# Tuning an antibody Fv against a Thermocladium HEPN domain-containing protein

Target, a HEPN domain-containing protein from Thermocladium (possibly one domain of it): MVRCELEYVNAVRSKIGFDVPPIEEEGTMDEENCFAYAGIYLLGDIYVVYMKDEERVCIEEASTIDEAREVAKRFVKSIC

Starting antibody Fv: VH: EVQLQESGPSLVKPSQTLSLTCSVTGDSRSYKAMSWIRKFPGNKLEYMGYILLLGTTYYHPSLKSRISITRDTSKNQHYLQLSSVTTEDTATYYCANYYLEYWGEGTLVTVSA VL: DIVLTQSPATLSVTPGDSVSLSCRASQSVGSYLHWYQQKSHESPRLLIKYASELVSGIPSRFSGSGSGTDFTLSINSVETEDFGMYFCQQTYSDPPTFGGGTKLEIK

Co-folded model of the target and the binder:
């Protein structure tokens, strides 16, 4: 389940580091007002999926890269 | 194969703290993240809160002042505490994995004088 | 909180009938909607995740459809073991919320 509370999102982003690139990312750069982005980060042994659309910034944690990829794909697909 | 089992007292007096343990047996690697759910008389389900892989918790706003969710990963146990209970907290309490794919058997907790 | 409204509250059917259960969200939940079955004296059982993904081990007579605000759980040819409560749940926005349930009972 995705978590979009700003205090939580900011806390997790701070632990990752603001300049750390994602290990994988997925997104739609559609010109038609459909924007969805997901970036996967590794924080210790845990994968963090950072997701955003035009309304929200959200995070979901995953224990494996395959789970993280599924989370990212599902978010982008569900918005766009 | 993973099994979840709630344990704790079945009867709690008003104003006391309800304390439950969720024990995880079998392959517990993926169950550091856990959810607590309760079912009231009348078949109403309430998602009480969860603890994530990083240890961050979320609590339902109506419970936030009274609820604590913690874990001990060395024992494969998760804990629910709900303070200042009233008869309205009478429910069957479940633990489940974060994605709610696997549920414990549930434990009925009655709050009564 | 996102309110999920399930209808009908009770559905009385004969084994072999095909049925549809409705879940309507108070705002869009995308595809973050899940369906559970709870039989008497049992814990809830996940049937469908993310609106339409059948969970491994669930009979293929169960299917889910919908997105946004309107969702349907379908049971093709109801069997006697299918009677019980059915709940929808959203995980789009905290707090996760459940619908009020639909009771599927024998006619």
């Amino acid at each position: 389940m995705v978590r979009c509370e700003l205090e939580y999102v900011n806390a997790v982003r701070s632990k990752i580091g603001f300049d750390v690139p994602p290990i994988e990312e997925e997104g739609t750069m559609d010109e038609e007002n459909c924007f969805a982005y997901a970036g996967i980060y590794l924080l210790g042994d845990i994968y963090v999926v950072y997701m955003k659309d035009e309304e929200r910034v959200c995070i979901e944690e995953a224990s494996t890269i395959d789970e993280a990829r599924e989370v990212a794909k599902r978010f982008v697909k569900s918005i766009c | 194969e993973v099994q979840l089992q709630e344990s704790g007292p079945s009867l709690v007096k008003p104003s006391q703290t309800l304390s439950l343990t969720c024990s995880v047996t079998g392959d517990s690697r993926s169950y550091k993240a856990m959810s607590w759910i309760r079912k009231f008389p009348g078949n109403k389900l309430e998602y009480m809160g969860y603890i994530l892989l990083l240890g961050t918790t979320y609590y339902h706003p109506s419970l936030k002042s009274r609820i604590s969710i913690t874990r001990d990963t060395s024992k494969n146990q998760h804990y629910l505490q709900l303070s200042s209970v009233t008869t309205e907290d009478t429910a069957t309490y479940y633990c489940a994995n974060y994605y709610l794919e696997y549920w414990g058997e549930g434990t009925l907790v009655t709050v009564s004088a | 909180d996102i309110v999920l409204t399930q209808s009908p509250a009770t559905l009385s059917v004969t084994p072999g009938d095909s049925v549809s259960l409705s879940c309507r969200a108070s705002q869009s939940v995308g595809s973050y909607l899940h369906w559970y079955q709870q039989k008497s004296h049992e814990s809830p059982r996940l049937l469908i995740k993310y609106a339409s993904e059948l969970v491994s081990g669930i009979p293929s007579r169960f299917s889910g459809s919908g997105s946004g605000t309107d969702f349907t759980l379908s049971i093709n040819s109801v069997e006697t073991e299918d009677f019980g409560m059915y709940f929808c749940q959203q995980t789009y926005s905290d707090p996760p919320t459940f619908g009020g349930g639909t009771k599927l009972e024998i006619k």

Antibody residues carry H: for the heavy chain or L: for the light chain and are numbered sequentially along each chain. Residues without a prefix belong to the target. All structures and effects on binding were computed, and none was measured.

The site spanned the target's N-terminus, neighboring helices and strand residues including Leu43, Ile46, Glu60 and Glu61. In the starting model, CDR-H2 lay against these strands and Tyr8, while CDR-H3 reached Met1, Glu60 and Glu61. The light chain met Met1, Arg3, Arg56 and Arg74. Each candidate was built on and compared with the baseline, the best design up to that point.

## L:Glu53 to Trp

Replacing L:Glu53 with Trp decreased predicted affinity. This CDR-L2 glutamate had formed a salt bridge with Arg74, which a neutral indole cannot reproduce. The candidate could not be placed reliably on the target, so the lost charge pair is only a likely cause. Glu stayed.

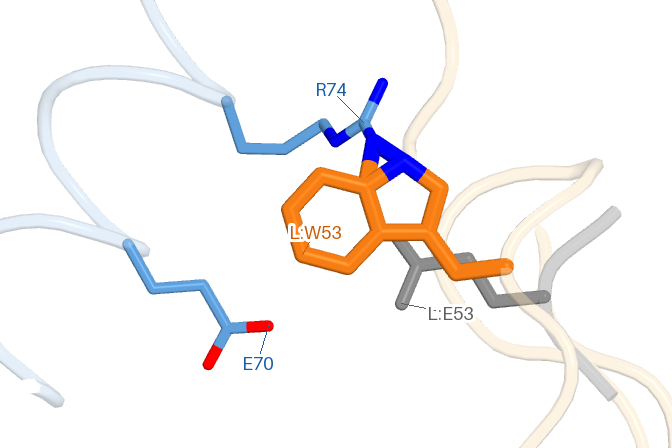
L:Glu53 to Trp near Glu70 and Arg74, with the old side chain in gray, the new one in orange and target residues in blue. Here and below, any dashes link polar atoms that lie close in one sampled model; the discussion ignores those that don't recur across predictions.

## H:Leu54 to Asn

H:Leu54 to Asn brought a large predicted loss and was dropped. In CDR-H2, the leucine had rested against Leu43, Ile46 and Glu61 and made a backbone hydrogen bond to Glu61. The variant's placement was uncertain, but a polar amide is probably a poor partner for that hydrophobic patch.

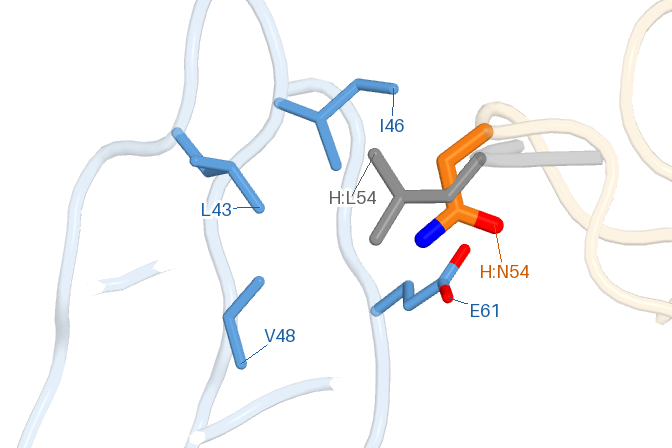
H:Leu54 to Asn, overlaid on the earlier design's pose, with Leu43, Ile46, Val48 and Glu61.

## H:Tyr99 to Phe

With H:Tyr99 changed to Phe, the candidate scored below the baseline. The CDR-H3 tyrosine had hydrogen-bonded to Glu60 and the backbone of Glu61. Phe keeps the ring but lacks the hydroxyl, suggesting that this acidic spot needs a hydrogen-bond donor, although no dependable pose was available to confirm it. Tyr was kept.

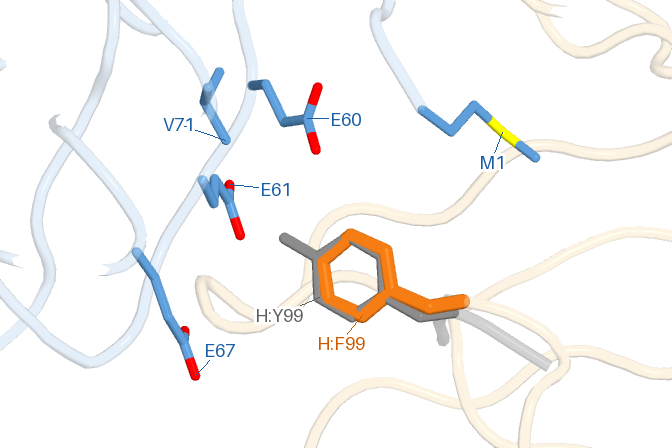
H:Tyr99 to Phe with Met1, Glu60, Glu61, Glu67 and Val71.

## H:Leu52 to Gln, H:Tyr98 to Ile and L:Gly30 to Asp

Together, H:Leu52 to Gln, H:Tyr98 to Ile and L:Gly30 to Asp sharply decreased predicted affinity. H:Leu52 had touched Tyr8 and Glu61, H:Tyr98 had contacted Met1 and hydrogen-bonded to its backbone, and L:Gly30 in CDR-L1 had no consistent partner. The modelled complex was too uncertain to interpret, and no single substitution can be blamed. All were discarded.

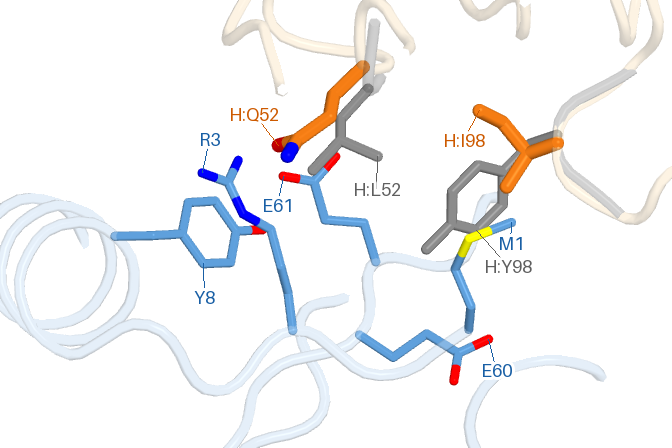
H:Leu52 to Gln and H:Tyr98 to Ile, overlaid on the earlier design's pose, with Met1, Arg3, Tyr8, Glu60 and Glu61.

## H:Tyr98 to Gln

Changing H:Tyr98 to Gln gave a large predicted gain. This CDR-H3 position gave up its packing and hydrogen bond with Met1 and instead bonded to the backbone of Glu61. A slim, flexible amide may reach that strand more comfortably than a bulky phenol, while Ile has no polar group to offer it. This candidate became the baseline.

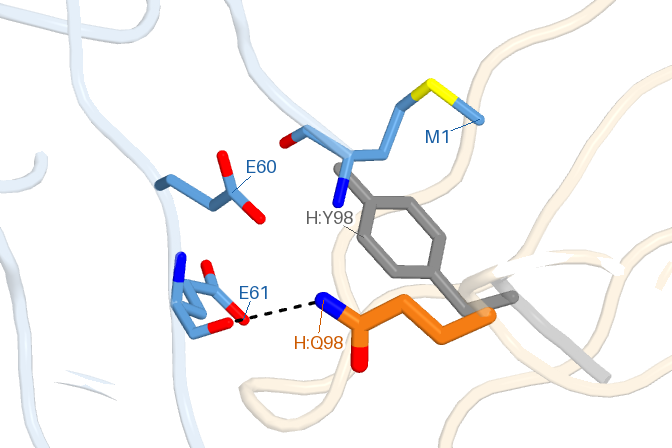
H:Tyr98 to Gln with Met1, Glu60 and Glu61.

## H:Tyr50 to Lys

H:Tyr50 to Lys was expected to hurt binding and was not kept. The CDR-H2 tyrosine had lain against Met1 and Arg3, whereas lysine touched only Arg3. The hydrogen bond from H:Tyr99 to Glu60 also disappeared. Trading a ring for a positive charge beside an arginine plausibly contributed to the loss.

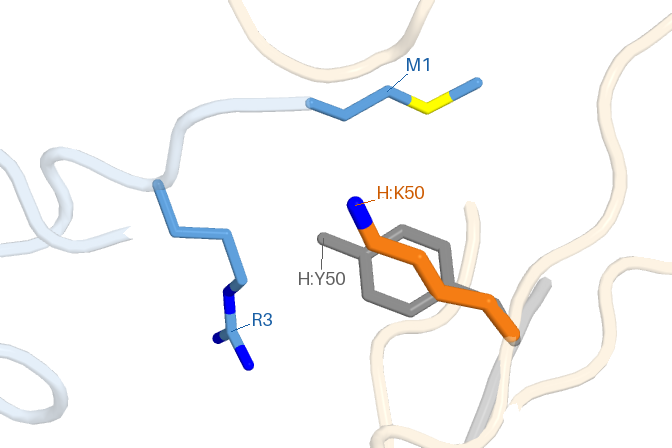
H:Tyr50 to Lys beside Met1 and Arg3.

## H:Leu54 to Tyr

Predicted affinity fell steeply when H:Leu54 became Tyr. No trustworthy pose showed what replaced the leucine's contacts with Leu43, Ile46 and Glu61. Since both a small amide and a large aromatic fared badly, the patch appears to favor an aliphatic side chain of about leucine's size. Leu remained.

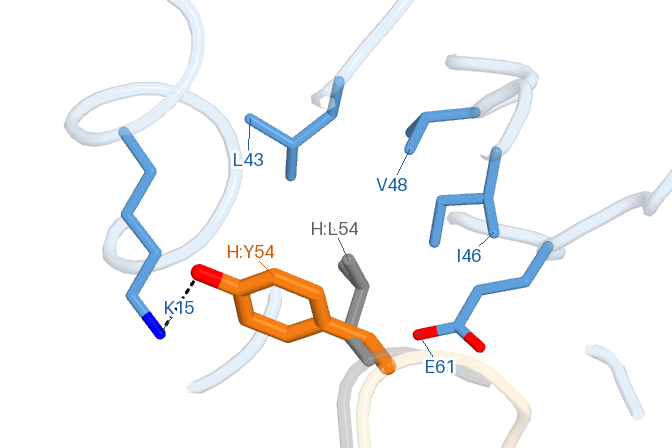
H:Leu54 to Tyr among Lys15, Leu43, Ile46, Val48 and Glu61.

## H:Thr56 to Val

The H:Thr56 to Val candidate scored below the baseline and was set aside. Both side chains sat against Tyr8 from CDR-H2, and H:Leu52 picked up a contact with Arg3, so the contacts do not explain the loss. Val resembles Thr in shape, which hints that the hydroxyl mattered.

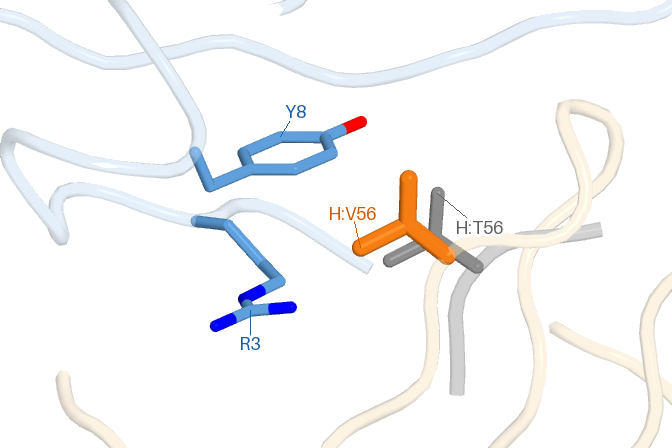
H:Thr56 to Val near Arg3 and Tyr8.

## H:Leu52 to Phe

A large predicted loss followed H:Leu52 to Phe. The leucine had fitted against Tyr8 and Glu61, and the variant's position on the target was left unresolved. A rigid ring may be too bulky for this part of CDR-H2. The baseline was unchanged.

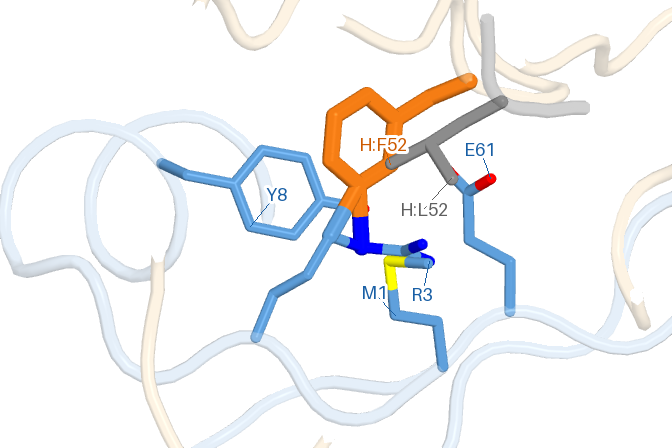
H:Leu52 to Phe with Met1, Arg3, Tyr8 and Glu61.

## H:Leu53 to Tyr, H:Thr56 to Pro and L:Asp94 to Tyr

Combining H:Leu53 to Tyr, H:Thr56 to Pro and L:Asp94 to Tyr was expected to hurt binding badly. H:Leu53 had covered Ile46 and Glu61 through Ser63, with a backbone hydrogen bond to Glu61. H:Thr56 had touched Tyr8, and L:Asp94 in CDR-L3 had formed a salt bridge with Arg3. Added bulk, a constrained backbone or the lost charge could each be responsible, and no reliable pose emerged. None was retained.

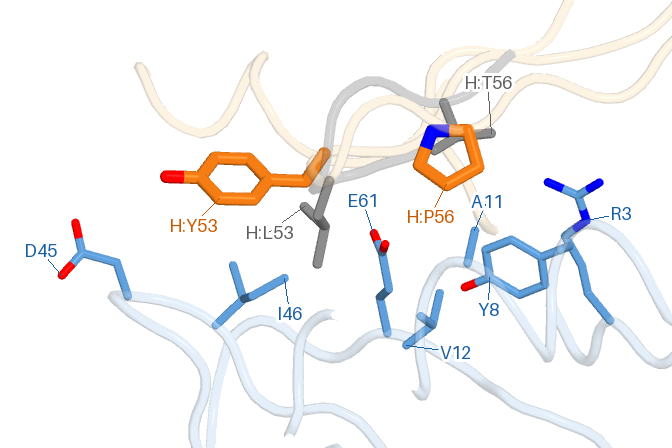
H:Leu53 to Tyr and H:Thr56 to Pro with Arg3, Tyr8, Ala11, Val12, Asp45, Ile46 and Glu61.

## H:Tyr50 to Trp

H:Tyr50 to Trp decreased predicted affinity. The indole still touched Met1 and Arg3, but L:Pro96 lost contact with Met1, while L:Tyr92 gained a hydrogen bond to Glu55. The larger ring may have disturbed packing around the N-terminus. With Lys also scoring lower, tyrosine's size and chemistry seemed the better match, and it stayed.

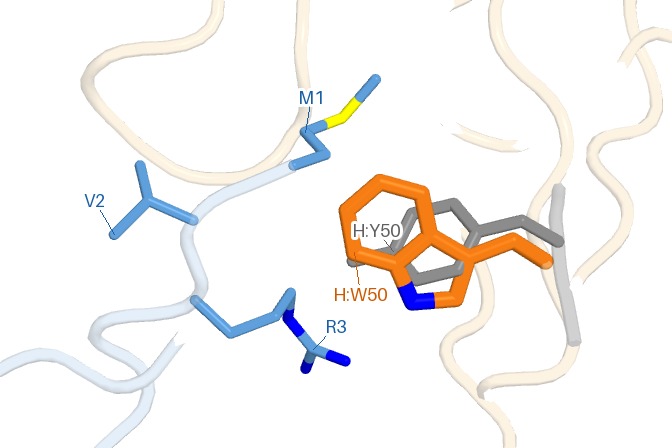
H:Tyr50 to Trp beside Met1, Val2 and Arg3.

## H:Arg29 to Lys, H:Tyr99 to Arg and L:Gly30 to Arg

The combination of H:Arg29 to Lys, H:Tyr99 to Arg and L:Gly30 to Arg increased predicted affinity. In CDR-H1, where the arginine had no stable contact, H:Lys29 touched Asp45 and hydrogen-bonded to the backbones of Asp45 and Ser63. H:Arg99 replaced the hydrogen bond to Glu60 with a salt bridge. Unlike the glycine, L:Arg30 reached the target, forming salt bridges with Asp53 and Glu55 and resting on Ile79. H:Tyr50 also gained a hydrogen bond to Arg3.

Positive side chains plausibly suit this acidic surface, and Arg at H:99 supplies the donor that Phe lacked. The credit cannot be divided among the substitutions, and all were carried into the new baseline.

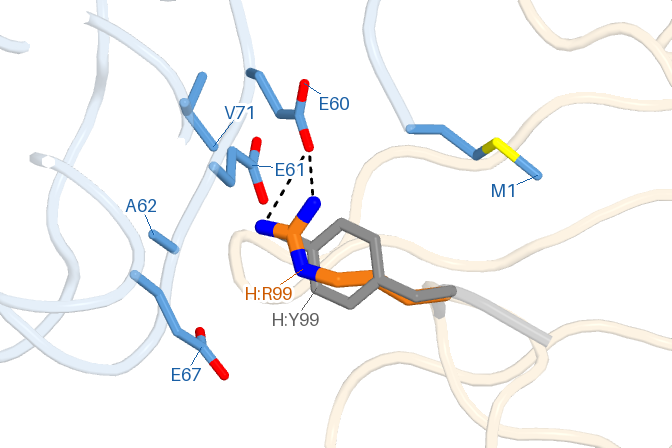
H:Tyr99 to Arg with Met1, Glu60, Glu61, Ala62, Glu67 and Val71.

## H:Leu53 to Glu

With H:Leu53 changed to Glu, the candidate scored far below the baseline. It retained contact with Ile46 and the backbone hydrogen bond to Glu61, but lost packing against Glu61, Ala62 and Ser63. H:Lys29 also lost its bonds to the Asp45 and Ser63 backbones. A carboxylate is probably unwelcome beside hydrophobic Ile46 and acidic Glu61, and Leu was kept.

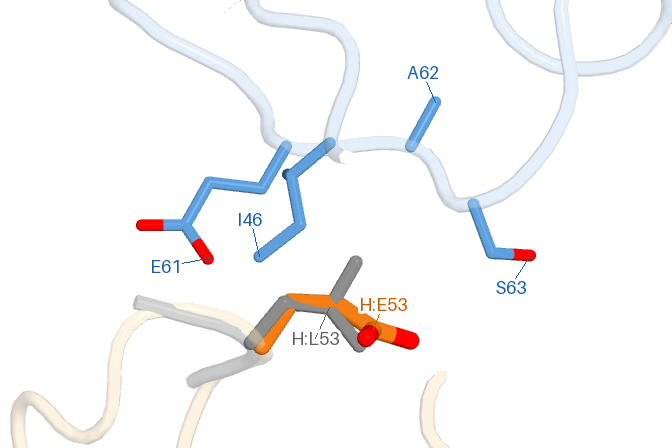
H:Leu53 to Glu with Ile46, Glu61, Ala62 and Ser63.

## H:Leu52 to Gly

H:Leu52 to Gly produced a predicted gain. Where leucine had pressed against Tyr8 and Glu61, glycine only grazed Glu61. H:Lys29 exchanged its bonds to the target backbone for a salt bridge with Asp45. Framework residue H:Tyr47 gained packing and a hydrogen bond with Arg3, while H:Tyr50 left Met1.

Removing the side chain may have let the neighbors settle more favorably, a reading consistent with the losses for Phe and the Gln-containing combination. Gly joined the baseline.

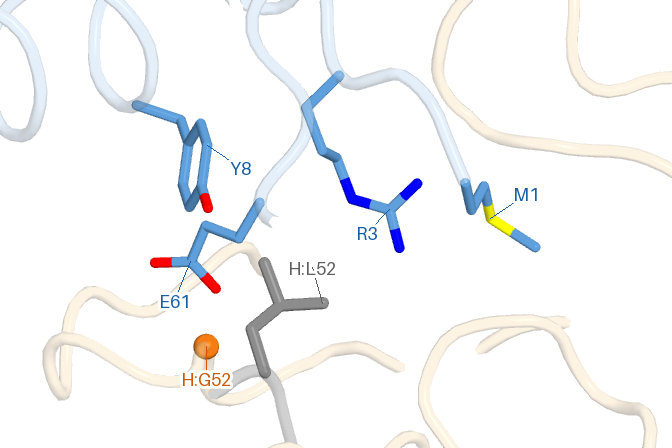
H:Leu52 to Gly with Met1, Arg3, Tyr8 and Glu61.

## H:Tyr58 to Ile

H:Tyr58 to Ile left predicted affinity essentially unchanged. Isoleucine preserved this CDR-H2 position's contacts with Arg3 and Glu5 and added Tyr8. Arg3 gained packing from L:Pro96 but lost it from H:Tyr47 and H:Tyr50, so the changes may have cancelled out. The baseline kept Tyr.

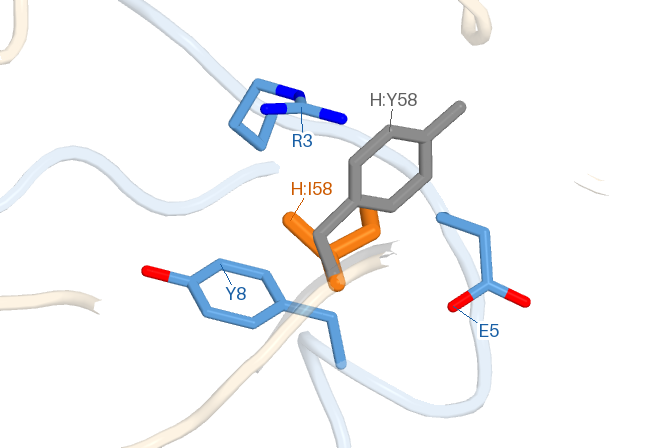
H:Tyr58 to Ile near Arg3, Glu5 and Tyr8.

## H:Thr57 to Leu

Substituting H:Thr57 with Leu caused a large predicted loss. The CDR-H2 threonine had only brushed Tyr8, whereas the leucine made a backbone hydrogen bond to Arg3. New contacts also joined H:Tyr50 to Met1, and H:Leu54 and H:Thr56 to Glu61. However, H:Tyr47 lost its packing and hydrogen bond with Arg3, and H:Tyr50 left Tyr8. The loop may have shifted into a less favorable arrangement, and Thr stayed.

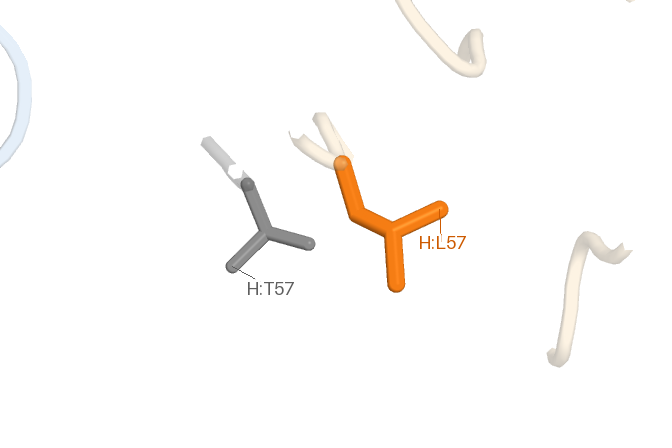
H:Thr57 to Leu, with no target residue near enough to be drawn.

## The resulting design

The best design was the baseline established by H:Leu52 to Gly, which also carried H:Arg29 to Lys, H:Tyr98 to Gln, H:Tyr99 to Arg and L:Gly30 to Arg. It scored far above the starting Fv, and its interface was modelled with confidence.

Final sequence: VH: EVQLQESGPSLVKPSQTLSLTCSVTGDSKSYKAMSWIRKFPGNKLEYMGYIGLLGTTYYHPSLKSRISITRDTSKNQHYLQLSSVTTEDTATYYCANQRLEYWGEGTLVTVSA VL: DIVLTQSPATLSVTPGDSVSLSCRASQSVRSYLHWYQQKSHESPRLLIKYASELVSGIPSRFSGSGSGTDFTLSINSVETEDFGMYFCQQTYSDPPTFGGGTKLEIK

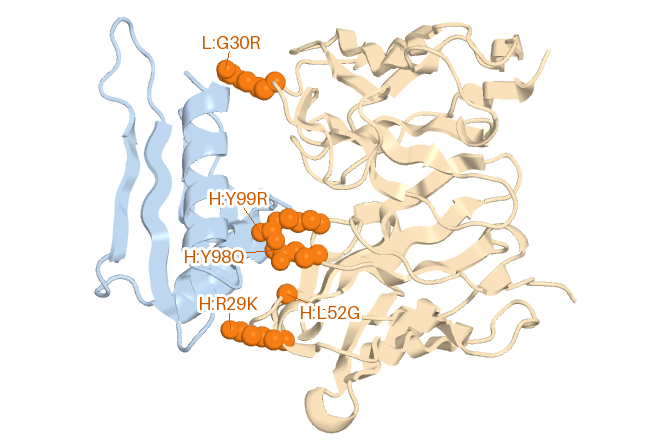
The whole final complex, with the target in pale blue, the binder in pale orange and side chains that differ from the start as orange spheres.

## What the predictions favor for this target

The predictions favored leucines at H:53 and H:54, covering the patch around Ile46 while their backbones bonded to Glu61. Beside them, Gly was preferred at H:52. The clearest single gain came from Gln at H:98, whose amide reached the Glu61 backbone.

Positive side chains were favored as a group. In the final model, H:Lys29 paired with Asp45, and H:Arg99 with Glu60 and Glu67. L:Arg30 bonded to the backbones of Ser78 and Ile79 instead of its earlier acidic partners. The target's arginines had complementary partners too, with L:Glu53 at Arg74 and L:Asp94 at Arg3, though the latter was never changed alone.

Near the N-terminus, H:Tyr47 and H:Tyr50 packed against Arg3. Tyr was preferred at H:50 and Thr at H:56 and H:57, while H:58 accepted Tyr or Ile.

The predictions argued against a bulky ring at H:52, an acid at H:53, an amide or aromatic at H:54, Lys or Trp at H:50, and removing the donor at H:99 or the charge at L:53. An added contact was not enough when the packing around it suffered.